The target is a bacterial 8-oxo-dGTP diphosphatase.

Target sequence: MILPPKITAMVYCTRDRQVLLLKRTKPPFVGFWVAPGGKLEAGESPVQAAVREFAEETGLYAQDAVLRGIIRETSPVADWQWLMFMYRVTAFTGELLAAPPEGELIWVDIDRLPDLTLPDADRVFAPRLLADTPGVYEAVFTYDESKRLIDVWEHVP

Starting binder sequence: NGEIDRAVRQLLRIIAYLQKNFPNDAPRLLKVLADRVRYVKRAFDRGLMSAEEAKRRLRRSGRLAYRVLKHTGDTSGETQALMATAQYIIDHV

Folding the sequences together gives this model.
Amino acid sequence: MILPPKITAMVYCTRDRQVLLLKRTKPPFVGFWVAPGGKLEAGESPVQAAVREFAEETGLYAQDAVLRGIIRETSPVADWQWLMFMYRVTAFTGELLAAPPEGELIWVDIDRLPDLTLPDADRVFAPRLLADTPGVYEAVFTYDESKRLIDVWEHVP
Amino acid sequence: NGEIDRAVRQLLRIIAYLQKNFPNDAPRLLKVLADRVRYVKRAFDRGLMSAEEAKRRLRRSGRLAYRVLKHTGDTSGETQALMATAQYIIDHV
């Protein structure tokens, strides 16, 4: 039986052609670089969760947050189901935490993303979400029972 | 129950203080924190949230409030007292 998706909000924060990434310490994708973010709590909208999770995980305080993507990840595995809201942040205050609680943080040149260990879906959607094209990207990433990516549907705005 | 109510009032006071005196430091986050704290209070009072979960969310809100207070760089006695209040919530709620 396929369970309802976990709903998350994630932030691509950029400055000077760099993006802020977090090296995961918890499943899924331990050791992979991803956008900071996490699950919505009861009573939160996606943008509220994005702003909160970004502050909690990075120490930066978003001054903007623009919805850039809505991404479904799905598989035959009952509890491997996600609906992710992806935000772009381009203005912020604060300073990166010295001891980030969810994992190491780095600023990475956007052109160097292919050199990092990213999840397969993130390799596809990061260029879409970091492009200057307006609108909201949508996608469905389908995995097999071994959690390997096997299909991608995209709506590029 | 009294502990949760007190923590809610203390956090809303800290947030209001930050919004009034340091309006440009973290305005989006401060709005989110205020909404979260009010939601926690309402959900707890209505039996929709356990005391354990309410306390967890209040402690996390306290940690963020403390970070914003520290970020201001303000050394006044009032800011220091509010930092101590936030620290108490983090440690004891």

Every structure here is predicted, and every binding outcome is computed from those structures rather than measured.

The first step makes the mutation R28→L in the starting binder, our initial template (the best design so far). R28, in helix 2, lies against target Q63 and D64 and hydrogen-bonds to the Q63 backbone. The mutation is predicted to diminish binding greatly. The variant cannot be placed reliably on the target, so its contacts are unknown. The leucine side chain has no polar group to supply that hydrogen bond, which may matter in this particular template.

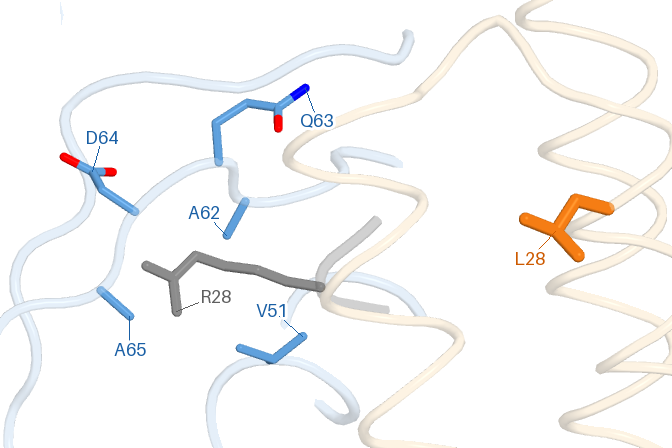
R28→L overlaid on the template's pose, with the old side chain gray, the new one orange, and target residues including V51, Q63 and D64 blue. Only one of the repeated predictions is pictured each time, with dashes for its possible hydrogen bonds; the discussion ignores those that don't recur across predictions.

Next door, L29→F enlarges a side chain that rests on target V51, A55 and Y61. Predicted binding is essentially unchanged, and the template stays. Phenylalanine reaches the same residues, but binder N24 and R28 lose their hydrogen bonds to target Q63, and R28 no longer leans on it. The patch seems to accept a ring, at some cost to nearby contacts.

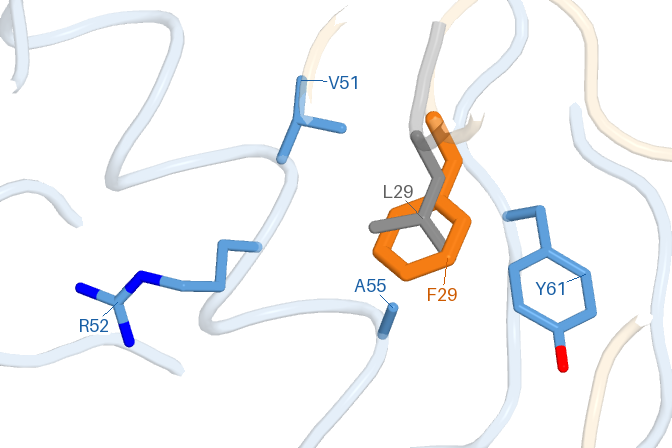
L29→F beside target V51, R52, A55 and Y61.

In helix 3, V68→M replaces a valine that touches target Y61. This step is predicted to diminish binding. Methionine still meets Y61, so the contacts do not explain the drop; perhaps a long, flexible side chain costs more to hold still than a compact one.

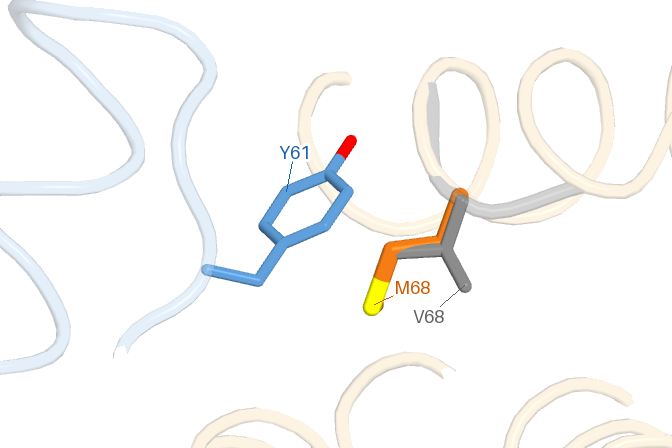
V68→M beside target Y61.

The same target tyrosine touches binder A26, in the loop before helix 2. With A26→Y, binding is predicted to diminish sharply. The new ring keeps contact with Y61, but the backbone hydrogen bond between binder N24 and target Q63 disappears. The added bulk probably displaces the loop.

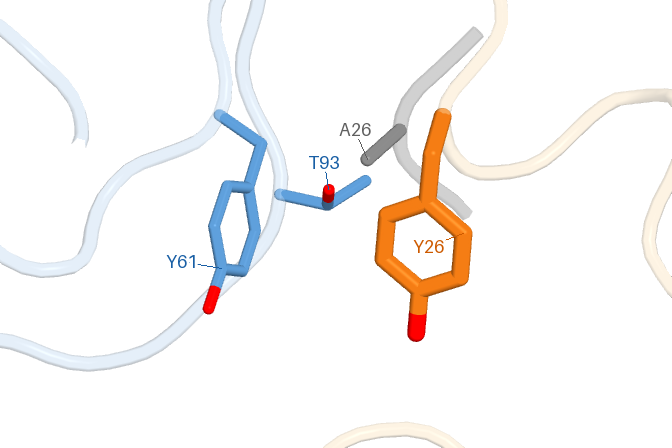
A26→Y beside target Y61 and T93.

R60→Y changes a helix 3 arginine that forms salt bridges with target E41 and E56 while sitting near the positive target R52. The mutation is predicted to diminish binding severely, and no dependable binding arrangement emerges. Neutral tyrosine cannot form salt bridges, suggesting that attraction to the glutamates outweighs any repulsion from R52.

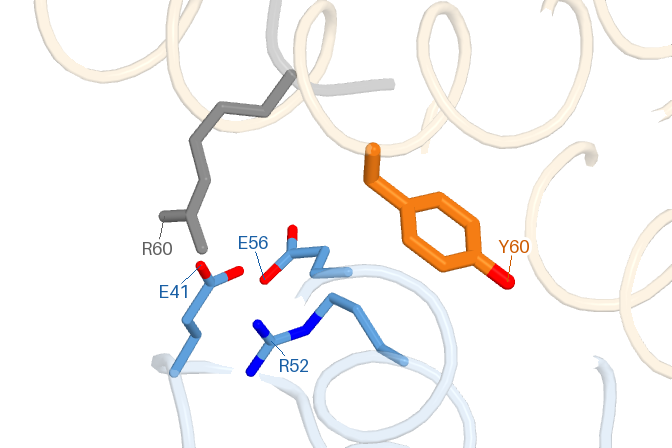
R60→Y overlaid on the template's pose, near target E41, R52 and E56.

Back in the loop, N24→T alters a residue joined to target Q63 by a backbone hydrogen bond. It is predicted to boost binding, and this variant becomes the template. Threonine keeps the same bond, so the contacts leave the gain unexplained. Its branched side chain may favor a loop shape that suits the target.

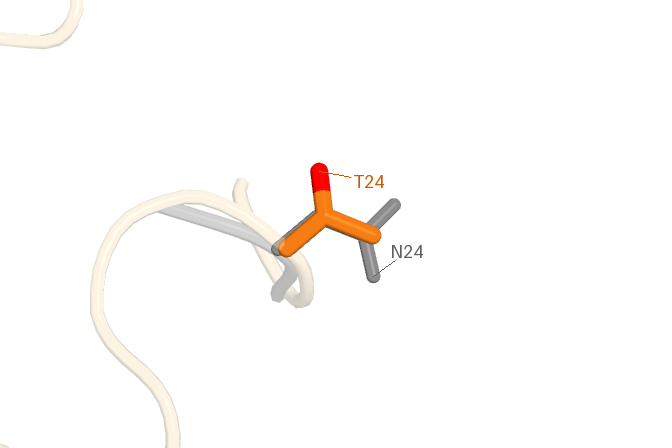
N24→T, with no target residue close enough to be drawn.

L64→I exchanges isomers in helix 3, where leucine sits against target A55 and E56. The exchange is predicted to diminish binding greatly. Isoleucine retains E56 but loses A55. Because it branches closer to the backbone, it probably cannot fill the same space: equal size does not mean equal fit.

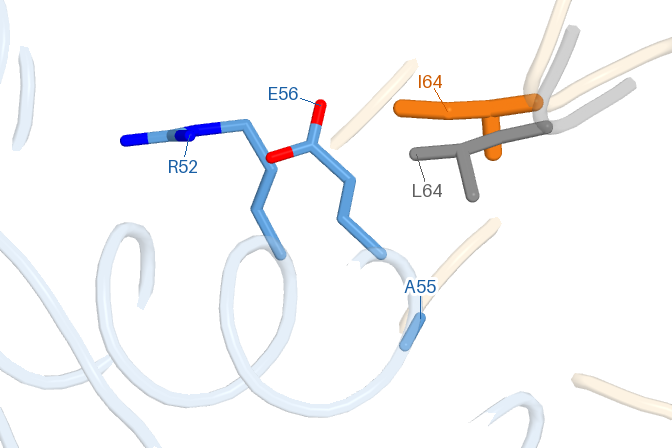
L64→I beside target R52, A55 and E56.

The next step combines D25→N/R28→K/L29→Q/D35→P. Loop residue D25 has a backbone hydrogen bond with target T93. In helix 2, R28 touches target Q63 and D64, L29 covers target V51, A55 and Y61, and D35 grazes target Q48. Together the mutations are predicted to diminish binding steeply, leaving the binder's position uncertain. Proline may disrupt the helix, and glutamine may be too polar for the hydrophobic patch, but neither can be singled out.

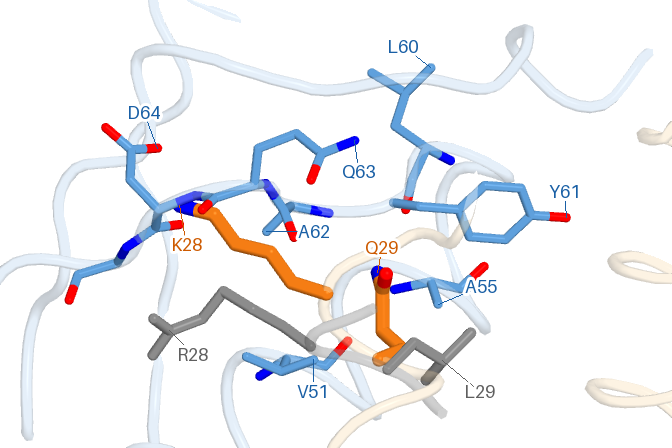
R28→K/L29→Q overlaid on the template's pose, near target V51, A55, Y61, Q63 and D64.

V32→S puts a small polar residue in helix 2, where valine nestles against target Q48 and V51. Binding is predicted to diminish markedly. Serine keeps Q48 but loses V51, while binder R60 gains packing against target E56. The likely cost is the missing hydrophobic contact between the two valines.

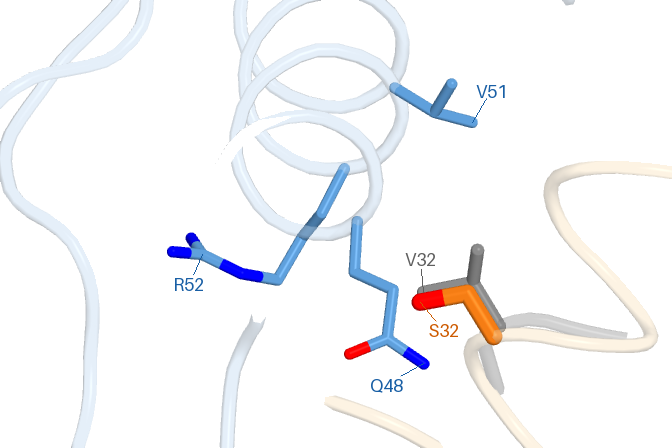
V32→S beside target Q48, V51 and R52.

P27→H/V32→Q/R36→H/R67→I spans both interface helices. In helix 2, P27 brushes target Q63 and V32 meets target Q48 and V51, while R36 hydrogen-bonds to the target A42 backbone and forms a salt bridge with target E44. In helix 3, R67 hydrogen-bonds to the target backbone at A55 and E56 and rests on target L97. This set is predicted to diminish binding greatly.

Binder Q32 now hydrogen-bonds to the target Q48 backbone but loses V51. H27 has no steady partner, and H36 and I67 only skim the target. Binder T24 and R28 also lose their hold around target Q63. New contacts, from R60 to target E53 and from H71 to target G59 and Y61, apparently cannot offset these losses, although each mutation's share is unknown.

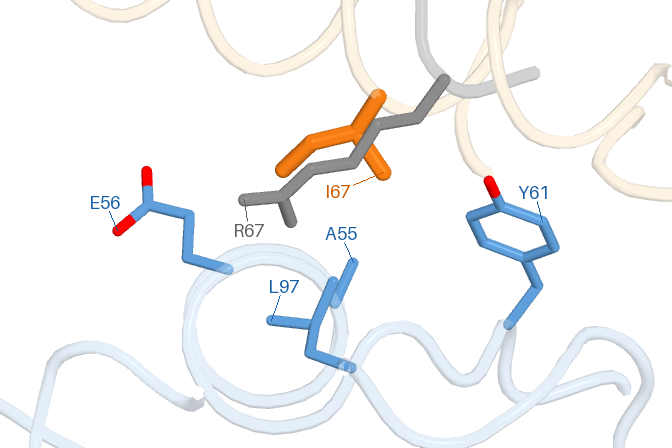
R67→I beside target A55, E56, Y61 and L97.

R36→D/Y39→I/R67→I/H71→L replaces the same two arginines, along with Y39 in helix 2, which lies over target A42 and G43, and H71 in helix 3, which touches target Y61. The combination is predicted to diminish binding heavily. No trustworthy complex is available to inspect. Isoleucine cannot reproduce the hydrogen bonds of R67, a plausible liability shared with the previous step, but neither step isolates it.

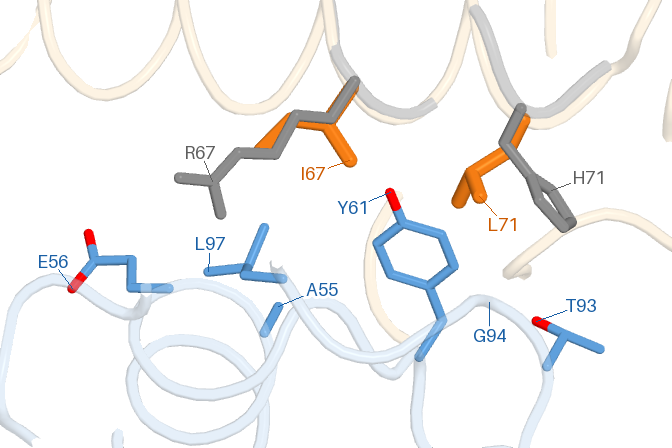
R67→I/H71→L overlaid on the template's pose, near target A55, E56, Y61 and L97.

R28→Y/R36→Y/L64→H/V68→F introduces rings across helices 2 and 3. On the target, R28 contacts Q63 and D64, R36 contacts A42 and E44, L64 contacts A55 and E56, and V68 contacts Y61. These mutations are predicted to diminish binding drastically, and the binder finds no well-defined placement. Rigid rings may fit poorly where leucine and valine sat, though the effects cannot be separated.

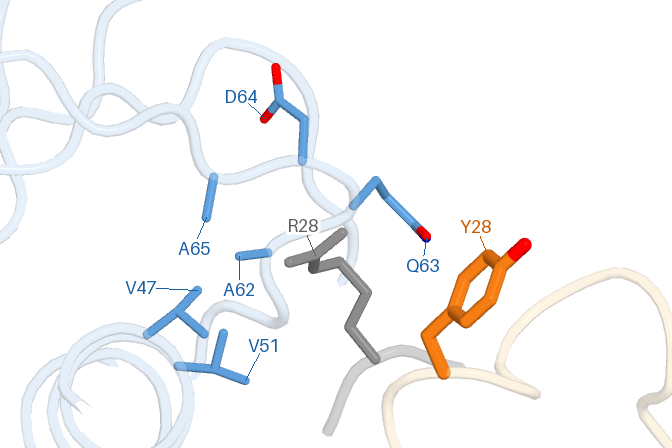
R28→Y overlaid on the template's pose, near target V47, V51, Q63 and D64.

A26→Q gives the loop alanine beside target Y61 a flexible, polar replacement. It is predicted to diminish binding greatly. The modelled complex is too uncertain to yield contacts, but glutamine, like tyrosine, may simply need more room than is available.

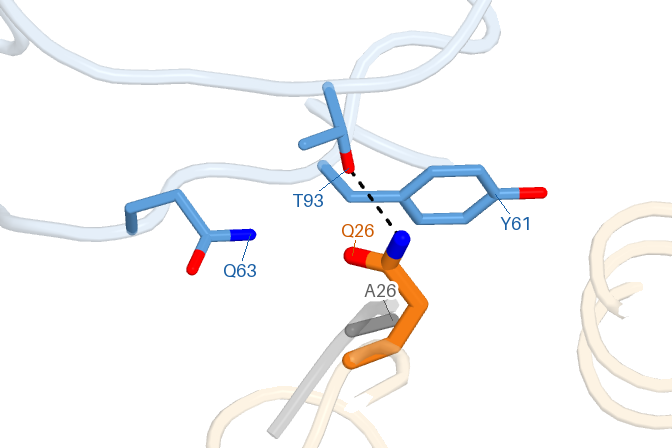
A26→Q beside target Y61, Q63 and T93.

A26→V makes a smaller, hydrophobic addition at that same contact with target Y61. This too is predicted to diminish binding sharply. Valine touches Y61, but binder T24 loses its backbone hydrogen bond with target Q63, echoing A26→Y. Aromatic, polar and aliphatic replacements all fare poorly, which points to size as the constraint.

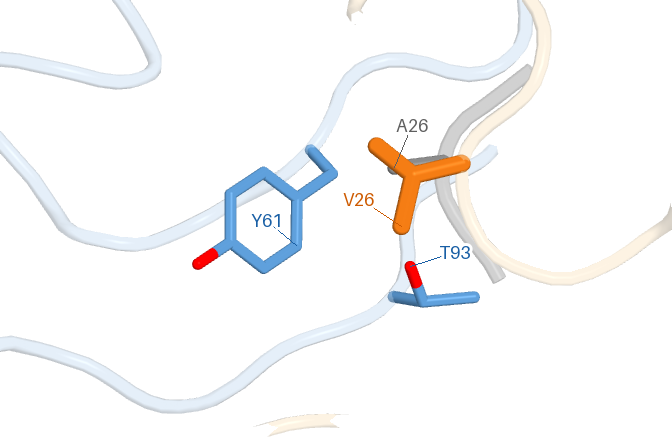
A26→V beside target Y61 and T93.

R28→D reverses the charge of the helix 2 residue lying along target Q63 and D64. The reversal is predicted to diminish binding. Aspartate makes only glancing contact with target V51, A62 and Q63. It probably covers too little of this surface, and its charge may be unwelcome near D64.

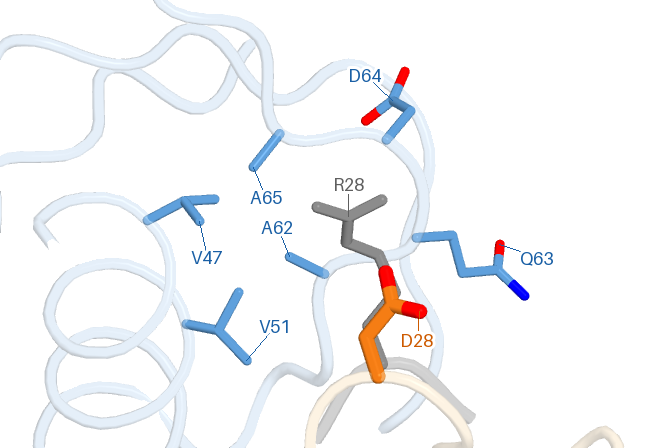
R28→D beside target V51, A62, Q63 and D64.

A26→F/R28→V/R60→N/L64→D alters the loop and both interface helices. Binder A26 touches target Y61, R28 lies along target Q63 and D64, R60 forms salt bridges with target E41 and E56, and L64 sits against target A55 and E56. The set is predicted to diminish binding severely, with no reliable position for the binder. It enlarges position 26, removes a positive charge and brings an acid near target E56. Any of these could contribute, but none is tested alone here.

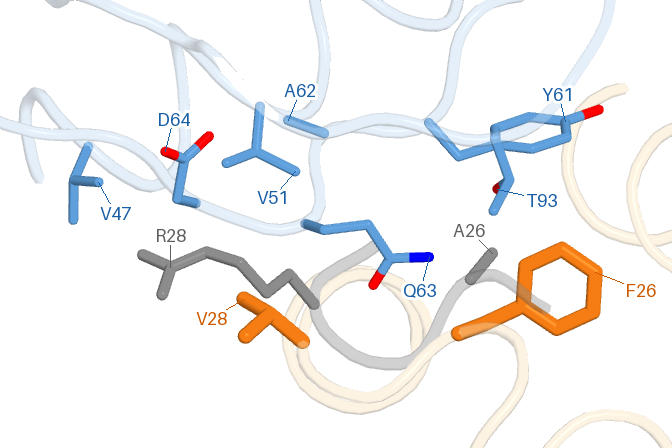
A26→F/R28→V overlaid on the template's pose, near target V51, Y61, Q63, D64 and T93.

Y39→F removes the hydroxyl from the helix 2 ring that covers target A42 and G43. The mutation is predicted to boost binding, and F39 joins T24 in the template. Phenylalanine touches the same residues, so contacts alone give no explanation. Possibly the ring does the useful work against this target loop, while the hydroxyl is costly to withdraw from water.

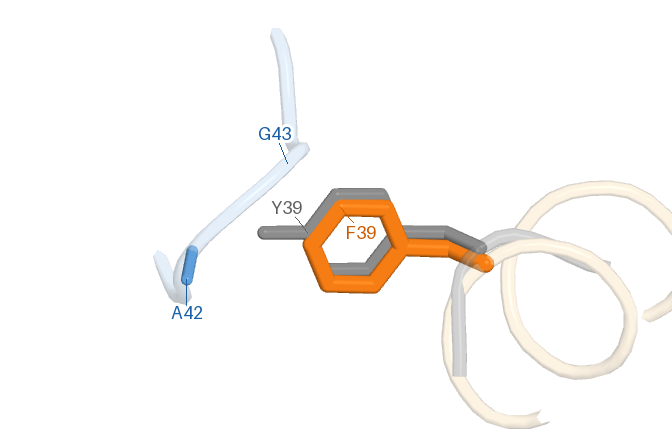
Y39→F beside target A42 and G43.

D25→L/R28→L/R36→E/F44→H changes the loop and helix 2. In the current template, D25 has backbone hydrogen bonds with target Q63 and T93, while R28 touches target Q63 and D64 and hydrogen-bonds to the Q63 backbone. R36 forms a salt bridge with target E41 but presses against the positive target R52, and F44 has no consistent partner on the target. Together the mutations are predicted to boost binding, and all four enter the template.

Binder L25 keeps its backbone bonds and adds packing against target Y61, while L28 reaches target V51 as well as Q63 and D64. E36 gives up the salt bridge and trades repulsion from target R52 for a like-charge encounter with target E44. H44 still makes no steady contact. Elsewhere, binder R60 gains packing against target E41 and R52, binder E53 comes near the similarly charged E41, and R67 loses its hydrogen bond to target E56. Broader hydrophobic contact may outweigh the costs, but no single mutation can take the credit. R28→L alone is predicted to diminish binding greatly in the starting binder, so its effect seems to depend on its neighbors.

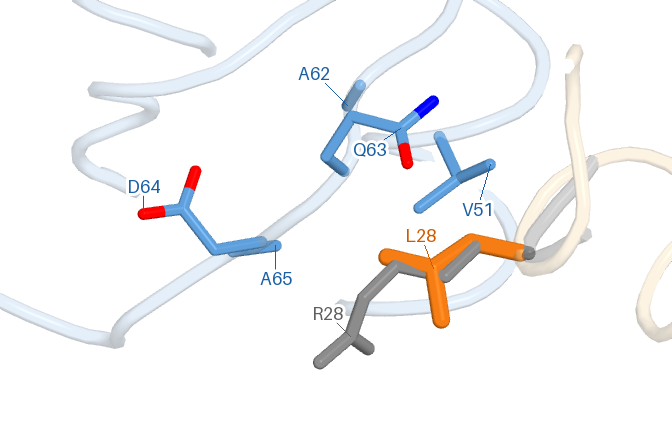
R28→L beside target V51, A62, Q63 and D64.

The best design overall carries N24→T/D25→L/R28→L/R36→E/Y39→F/F44→H, a combination predicted to boost binding greatly over the start, with a confidently modelled interface.

Final binder sequence: NGEIDRAVRQLLRIIAYLQKNFPTLAPLLLKVLADEVRFVKRAHDRGLMSAEEAKRRLRRSGRLAYRVLKHTGDTSGETQALMATAQYIIDHV

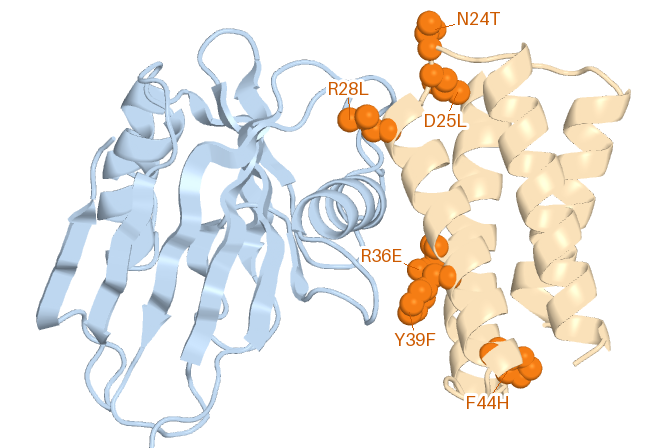
The final complex, with the target pale blue, the binder pale orange, and side chains that differ from the start shown as orange spheres.

Against this target, the predictions favor well-fitted hydrophobic side chains over target V51, A55 and Y61. On the binder, that means leucine or phenylalanine at 29, valine at 32 and 68, and leucine at 64, with leucines at 25 and 28 supported only as part of a combination. They also favor threonine at 24 and a small alanine at 26, in a loop whose backbone bonds to target Q63 and T93, and phenylalanine at 39 over target A42 and G43. Polar contacts complete the modelled interface: binder R56 and R60 pair with target E41, R67 bonds to the target A55 backbone, and H71 bonds to target Y61, although only R60 among these is tested alone.

The predictions argue against enlarging position 26, putting an acid at 28 or a small polar residue at 32, giving up the charge at 60, and lengthening the side chain at 68. Even isoleucine at 64 is disfavored, so this surface appears to reward shape as much as hydrophobicity.